# Substitutions in a minibinder against an ArsR family regulator

The target is an ArsR family transcriptional regulator from Halobacteria.

Target sequence: MSVTRRDVLEELERQSDASTGKRTSVESLADALAADERTVREQLDGLESCALADIDANGRVRITVTGEELLALDLDEMIVVDAEVTDRG

Starting binder: PPPSLATIIAIIITEIIIALLRRRLLRRYYERKANGINDEDNPDYTLEGIMDSLDKLRNAFYKQIQ

The two are predicted to dock like this:
């Protein structure tokens, strides 16, 4: 029962906003995803390295404009393949 | 040794995705600039930040292909 980068990115889009800069917390994301905070943090770090999420100095997170646009392209298969290939490797 | 067909397809898909994202991000950037919105505080909406984000994403996709 692992949470994927796509799962985290989609939830981040629901709880934050790139246009206003509204942020959320790792706790809120983990609660919504029914996942361990450590696991969600690991996925958030991956998203940040891909420029899809932004984590501030206080540990609060938001989706980036790049993240919003990637989700808007409806590339579910690509995001899932990204996470699965990385985990398999 | 030549790359596999699957590798070639993944590279093409990656470049298509990056090109689509670049178009969409630049469109949003220029629309906000035309509307007088000040985005100096938000790297998501600067030209430098947009290009850096696309480079990071592209590198992440290519890491998957390997």
């Amino acid at each position: 029962m692992s949470v994927t980068r796509r799962d985290v990115l989609e939830e981040l889009e629901r709880q934050s906003d790139a246009s206003t800069g509204k942020r959320t917390s790792v706790e809120s994301l983990a609660d919504a995803l029914a996942a361990d905070e450590r696991t969600v943090r690991e996925q958030l770090d991956g998203l940040e390295s891909c420029a899809l999420a932004d984590i501030d100095a206080n540990g609060r997170v938001r989706i980036t404009v790049t993240g919003e646009e990637l989700l808007a392209l409806d590339l579910d298969e690509m995001i899932v393949v990204d996470a699965e290939v990385t985990d398999r490797g | 040794p030549p790359p596999s067909l699957a590798t070639i397809i993944a590279i093409i898909i990656t470049e298509i995705i990056i090109a689509l994202l670049r178009r969409r991000l630049l469109r949003r950037y220029y629309e906000r600039k035309a509307n007088g919105i000040n985005d100096e505080d938000n790297p998501d909406y600067t030209l430098e930040g947009i290009m850096d984000s696309l480079d990071k994403l592209r590198n992440a996709f290519y890491k998957q292909i390997q």

All structures and binding outcomes here are computed rather than measured.

## Trial 1: D44N and Y45R

In the binder's loop, D44 forms a salt bridge with target R62 and contacts T64 and V65, while Y45 touches target S19 and V65. Computed binding goes down. R45 hydrogen-bonds to the target's A18 backbone, but neutral N44 loses the salt bridge, the likely cost.

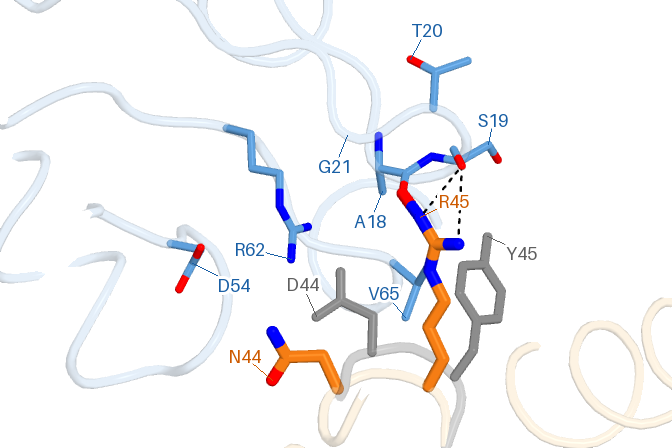
D44N and Y45R near target A18, R62 and V65, with old side chains gray, new ones orange and target residues blue. Dashes in these pictures mark polar contacts in a single prediction; only those that persist from model to model count as bonds in the text.

## Trial 2: Y45R and K56I

Y45R now accompanies a substitution in helix 2, where K56 rests against target A51. Predicted binding is improved, and both substitutions are kept. R45 again bonds to the target's A18 backbone, and I56 touches target C50 as well as A51. Isoleucine may suit this small nonpolar patch, though neither substitution is tested alone.

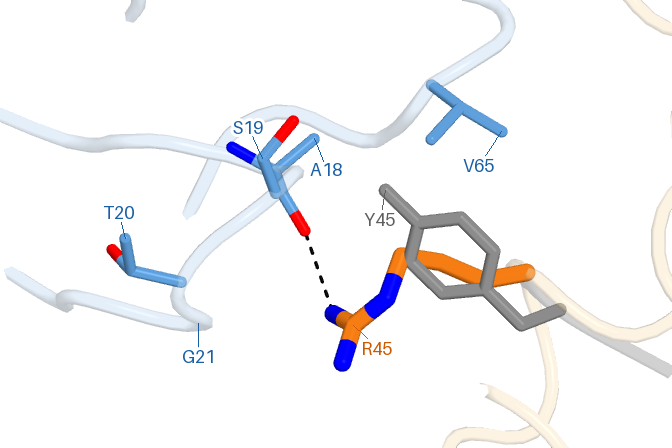
Y45R beside target A18, S19 and V65.

## Trial 3: R24W and D44K

R24, in helix 1, forms a salt bridge with target E69, as D44 does with target R62. Predicted affinity falls sharply, and the binder cannot be placed reliably. Removing both charge pairs and putting lysine near the target's arginine is a plausible cause.

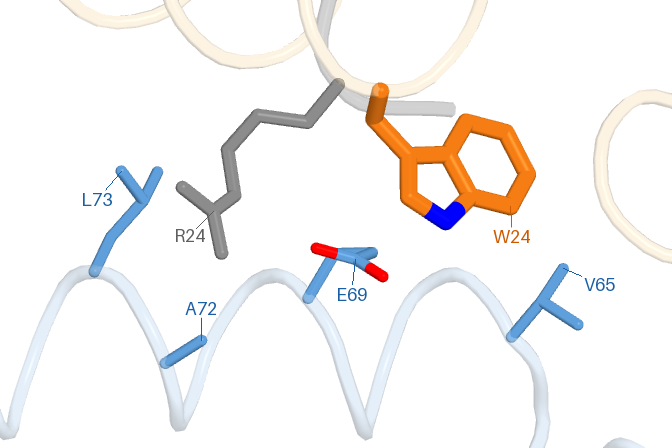
R24W laid onto the earlier pose, near target E69, A72 and L73.

## Trial 4: L21Y and R45V

L21, in helix 1, nestles against target E69, L70 and L73, while R45 reaches target A18, S19 and V65. The pair is strongly disfavored by the calculation. No dependable complex emerges, but tyrosine may be too bulky for the leucine's site, and valine's side chain cannot hydrogen-bond.

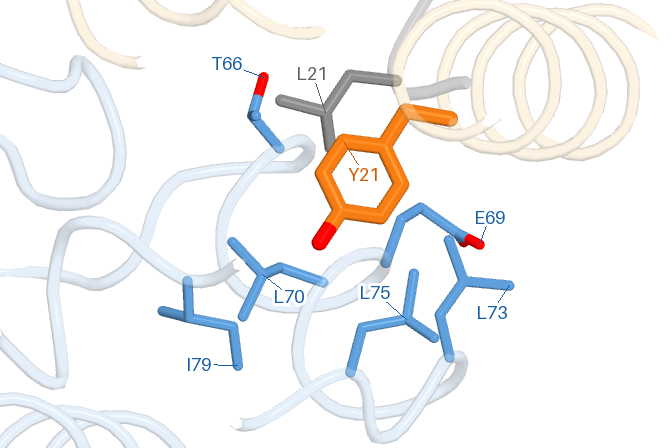
L21Y among target E69, L70 and L73.

## Trial 5: L21H, R24P and I56T

L21 and R24 both contact target E69 and L73, and I56 covers target C50 and A51. Computed binding drops steeply, leaving the binding mode uncertain. Proline probably disturbs helix 1, while the other substitutions make nonpolar contacts more polar.

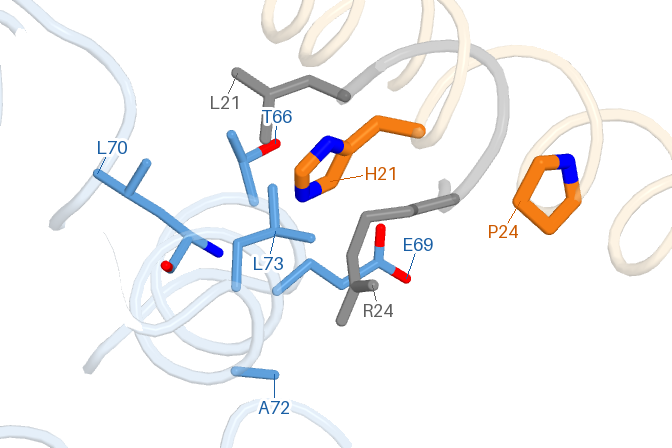
L21H and R24P facing target E69, L70 and L73.

## Trial 6: I9F, L21Y and S53P

I9 has no lasting target contact, L21 meets target L70 and L73, and S53, in helix 2, grazes target A51 and T66. The set is predicted to be highly deleterious. With no trustworthy pose, crowding by tyrosine and a proline-distorted helix are only suspects.

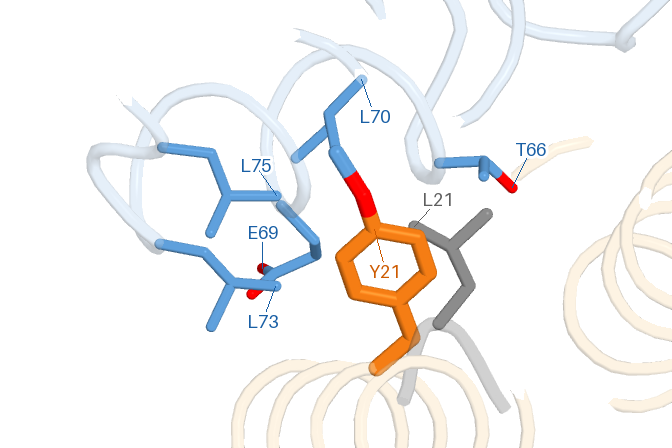
L21Y near target T66, L70 and L73.

## Trial 7: I13E and S53V

In the best design so far, I13 makes no consistent contact and S53 only brushes target A51 and T66. Predicted binding is reduced. V53 settles against both, but I56 loses target A51 and A60 loses target C50, suggesting that helix 2 fits less well.

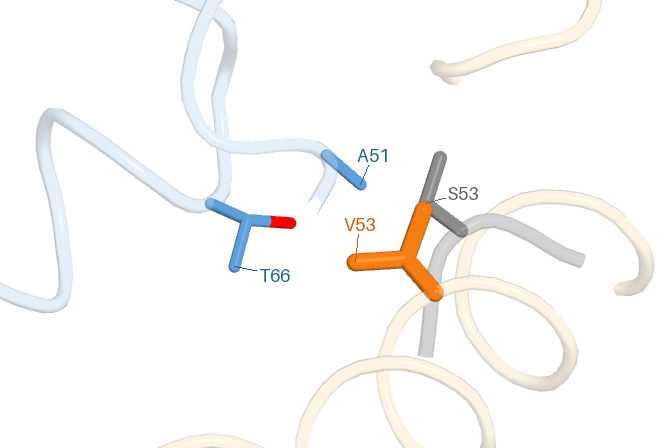
S53V beside target A51 and T66.

## Trial 8: R24H, L25S and A60Y

R24 pairs with target E69, L25 lies against target V65, T66 and E69, and A60 touches target C50. Predicted affinity falls a long way. Y60 gains a hydrogen bond to target R5, but H24 and S25 hardly reach target E69. The lost salt bridge and packing along helix 1 probably outweigh the gain.

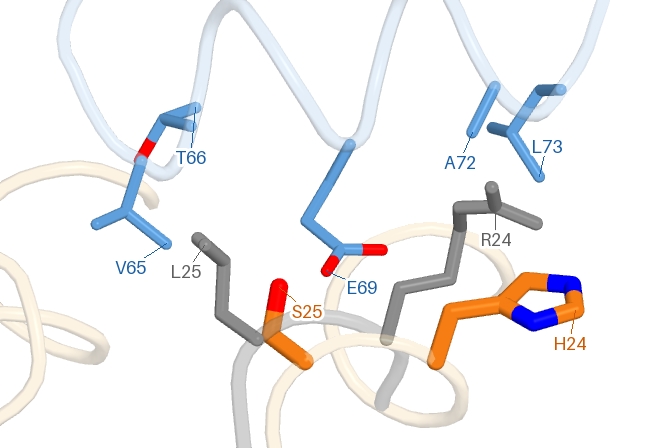
R24H and L25S opposite target V65, T66 and E69.

## Trial 9: L21Y, R28T and R32Y

Along helix 1, L21 contacts target L70 and L73, R28 forms salt bridges with target E68 and E69, and R32 skims target S19. Computed binding goes far down. As in the earlier L21Y trials, no reliable pose results, which casts suspicion on tyrosine, although threonine also removes R28's charge.

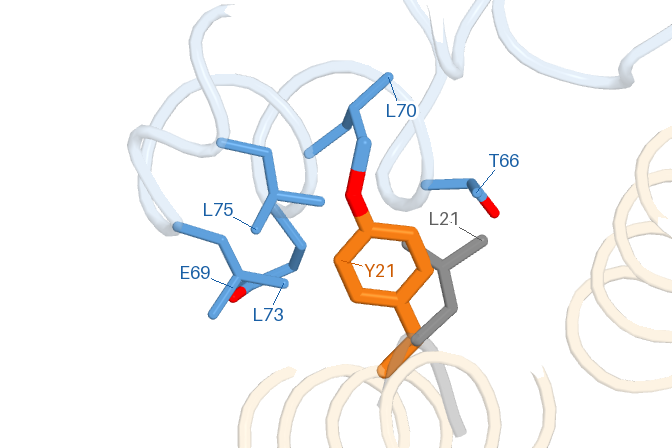
L21Y beside target E69, L70 and L73.

## Trial 10: R45E, I56R and K63D

R45 bonds to the target's A18 backbone, I56 covers target C50 and A51, and K63 has no regular partner. The calculation disfavors the combination. E45 retains only target V65, and R56 only target A51. Glutamate cannot donate arginine's hydrogen bonds, and a charge at 56 may suit the nonpolar patch poorly.

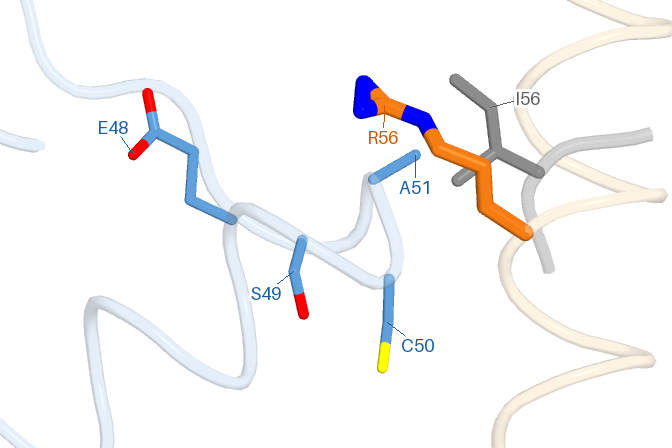
I56R near target C50 and A51.

## Trial 11: I13V, R45H and L57I

I13 lacks a stable contact, R45 meets target A18, S19 and V65, and L57 leans on target L52. Predicted affinity falls. H45 preserves the arginine's contacts, but I57 shifts to target T66 and A60 loses target C50. Isoleucine's different branching may reseat helix 2.

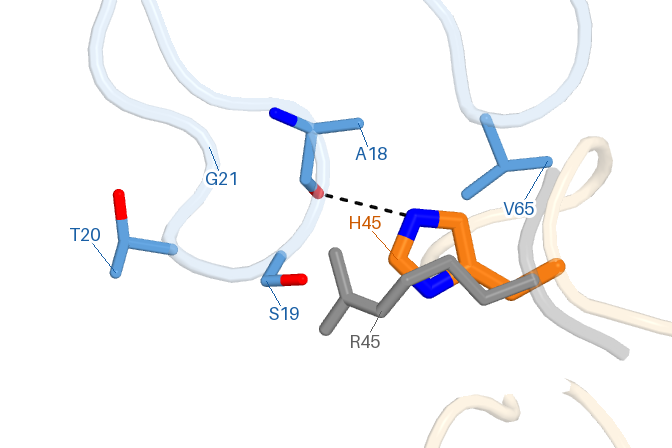
R45H beside target A18, S19 and V65.

## Trial 12: I11Q

I11 sits in helix 1 without a persistent target contact. The substitution is predicted to be beneficial and joins the best design so far. Q11 has no such contact either, so the interface does not explain the gain.

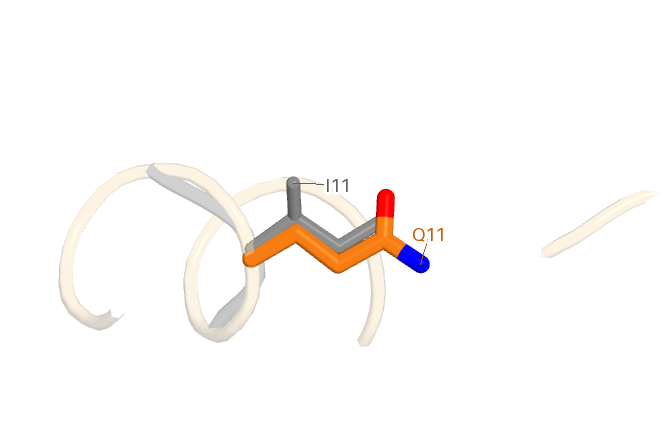
I11Q with the old binder laid onto the new pose, and no target residue close enough to draw.

## Trial 13: R24L and S53P

R24 pairs with target E69 and touches L73, while S53 lightly meets target A51 and T66. Predicted binding is greatly reduced. L24 keeps target L73 but loses the salt bridge, R28 leaves target S19 and V65, and L57 leaves target L52. Both the missing charge and a proline in helix 2 could contribute.

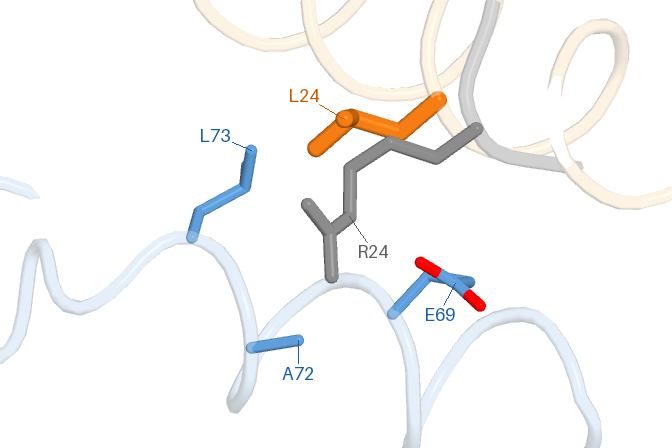
R24L near target E69, A72 and L73.

## Trial 14: L20E, R32I and D44N

L20 rests on target L73, R32 grazes target S19, and D44 pairs with target R62. Computed binding goes down sharply. E20 puts a charge against the target's leucine, N44 touches target V65 but forms no salt bridge, and R45 loses its bond to target A18. Any of these may hurt.

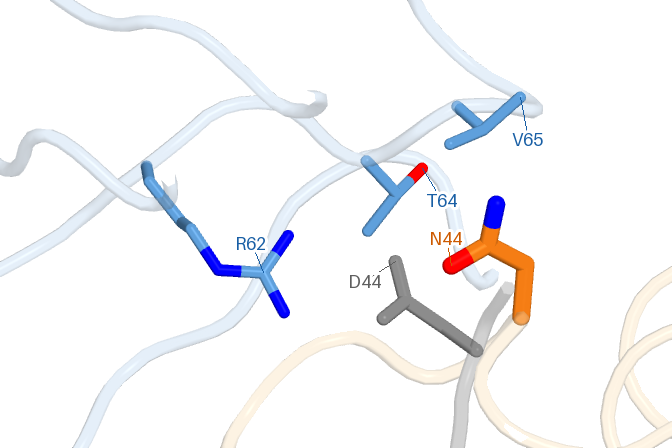
D44N near target R62, T64 and V65.

## Trial 15: T14I, N42D and D44N

Neither T14 in helix 1 nor N42 in the loop holds a target contact, while D44 pairs with target R62. Predicted affinity rises, and all three substitutions carry forward.

D42 takes over the salt bridge, N44 lies against target D54 and R62, and S53 regains a hydrogen bond to target T66. I14 has no steady partner, and R45 now sits near the like-charged target R62. The replacement acid may explain why D44N is tolerated here, though its effect is not isolated.

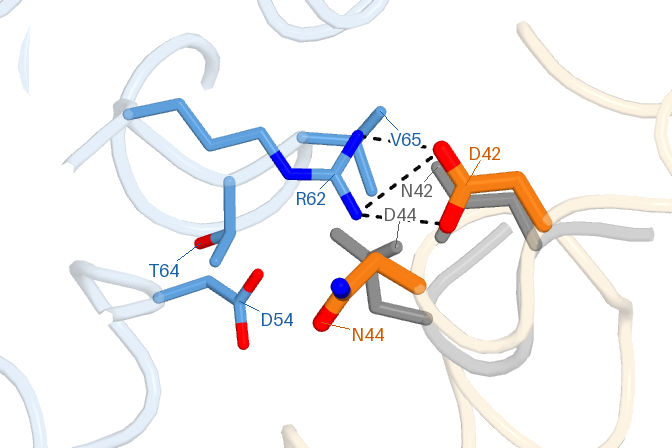
D44N and N42D near target D54 and R62.

## Trial 16: R32A, R45E and I50L

R45 hydrogen-bonds to the backbone of target A18 and S19, while R32 and I50 just brush target S19 and V65, respectively. Predicted binding is reduced. L50 packs against target V65, but E45 loses the backbone bonds and L25 loses target T66. Removing the positive charge near target R62 apparently does not compensate.

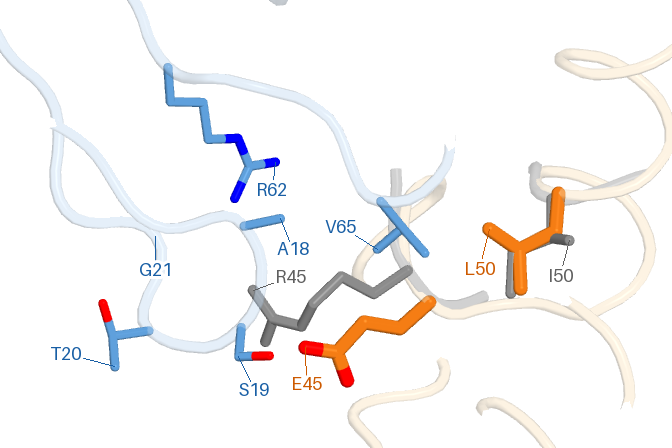
R45E and I50L near target S19, R62 and V65.

## Trial 17: L20N, R28A and R45Y

L20 touches target L73, R28 pairs with target E68 and E69, and R45 bonds to target A18 and S19. The calculation strongly disfavors the set. Y45 keeps the backbone bonds and N20 still meets target L73, but A28 loses the salt bridges. That loss and a more polar position 20 are the likelier causes.

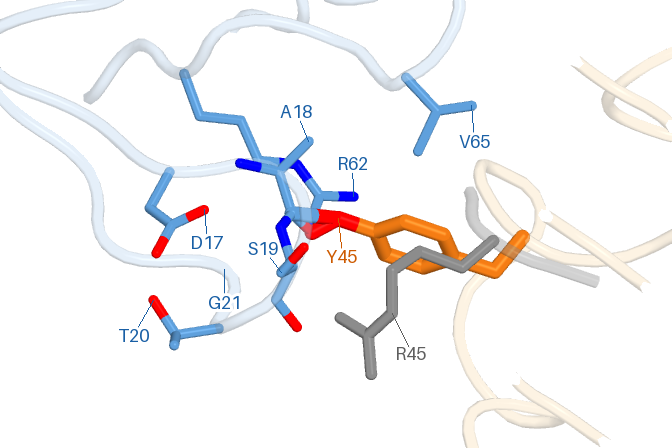
R45Y beside target A18, S19 and V65.

## The overall best design

The best design comes from trial 15 and carries I11Q, T14I, N42D, D44N, Y45R and K56I. Its computed binding is far better than the starting binder's, and its interface is predicted with confidence.

Final sequence: PPPSLATIIAQIIIEIIIALLRRRLLRRYYERKANGINDEDDPNRTLEGIMDSLDILRNAFYKQIQ

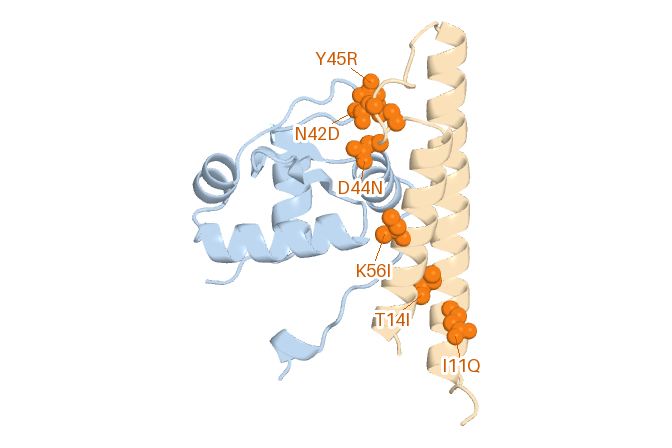
The final complex, with the target pale blue, the binder pale orange and side chains that differ from the start as orange spheres.

## What this target wants from a binder

Most substitutions come in groups, so preferences at single positions are inferences.

On helix 1, the predictions favor leucines at 20, 21 and 25 against the target's helical surface from V65 to L73. Beside them, arginines at 24 and 28 meet target E69, with R28 also reaching target E68. Every trial that alters any of these five positions sharply lowers predicted binding.

In the loop, they favor an acid that pairs with target R62, from either position 42 or 44. Position 45 suits a hydrogen-bond donor, here arginine, facing the target backbone at A18 and S19.

On helix 2, they favor nonpolar I56, L57 and A60 over target C50, A51 and L52, with a small polar S53 beside target T66.

The predictions argue against proline in either helix, aromatic rings at 21, polar replacements for the interface leucines, and leaving target R62 without an acidic partner.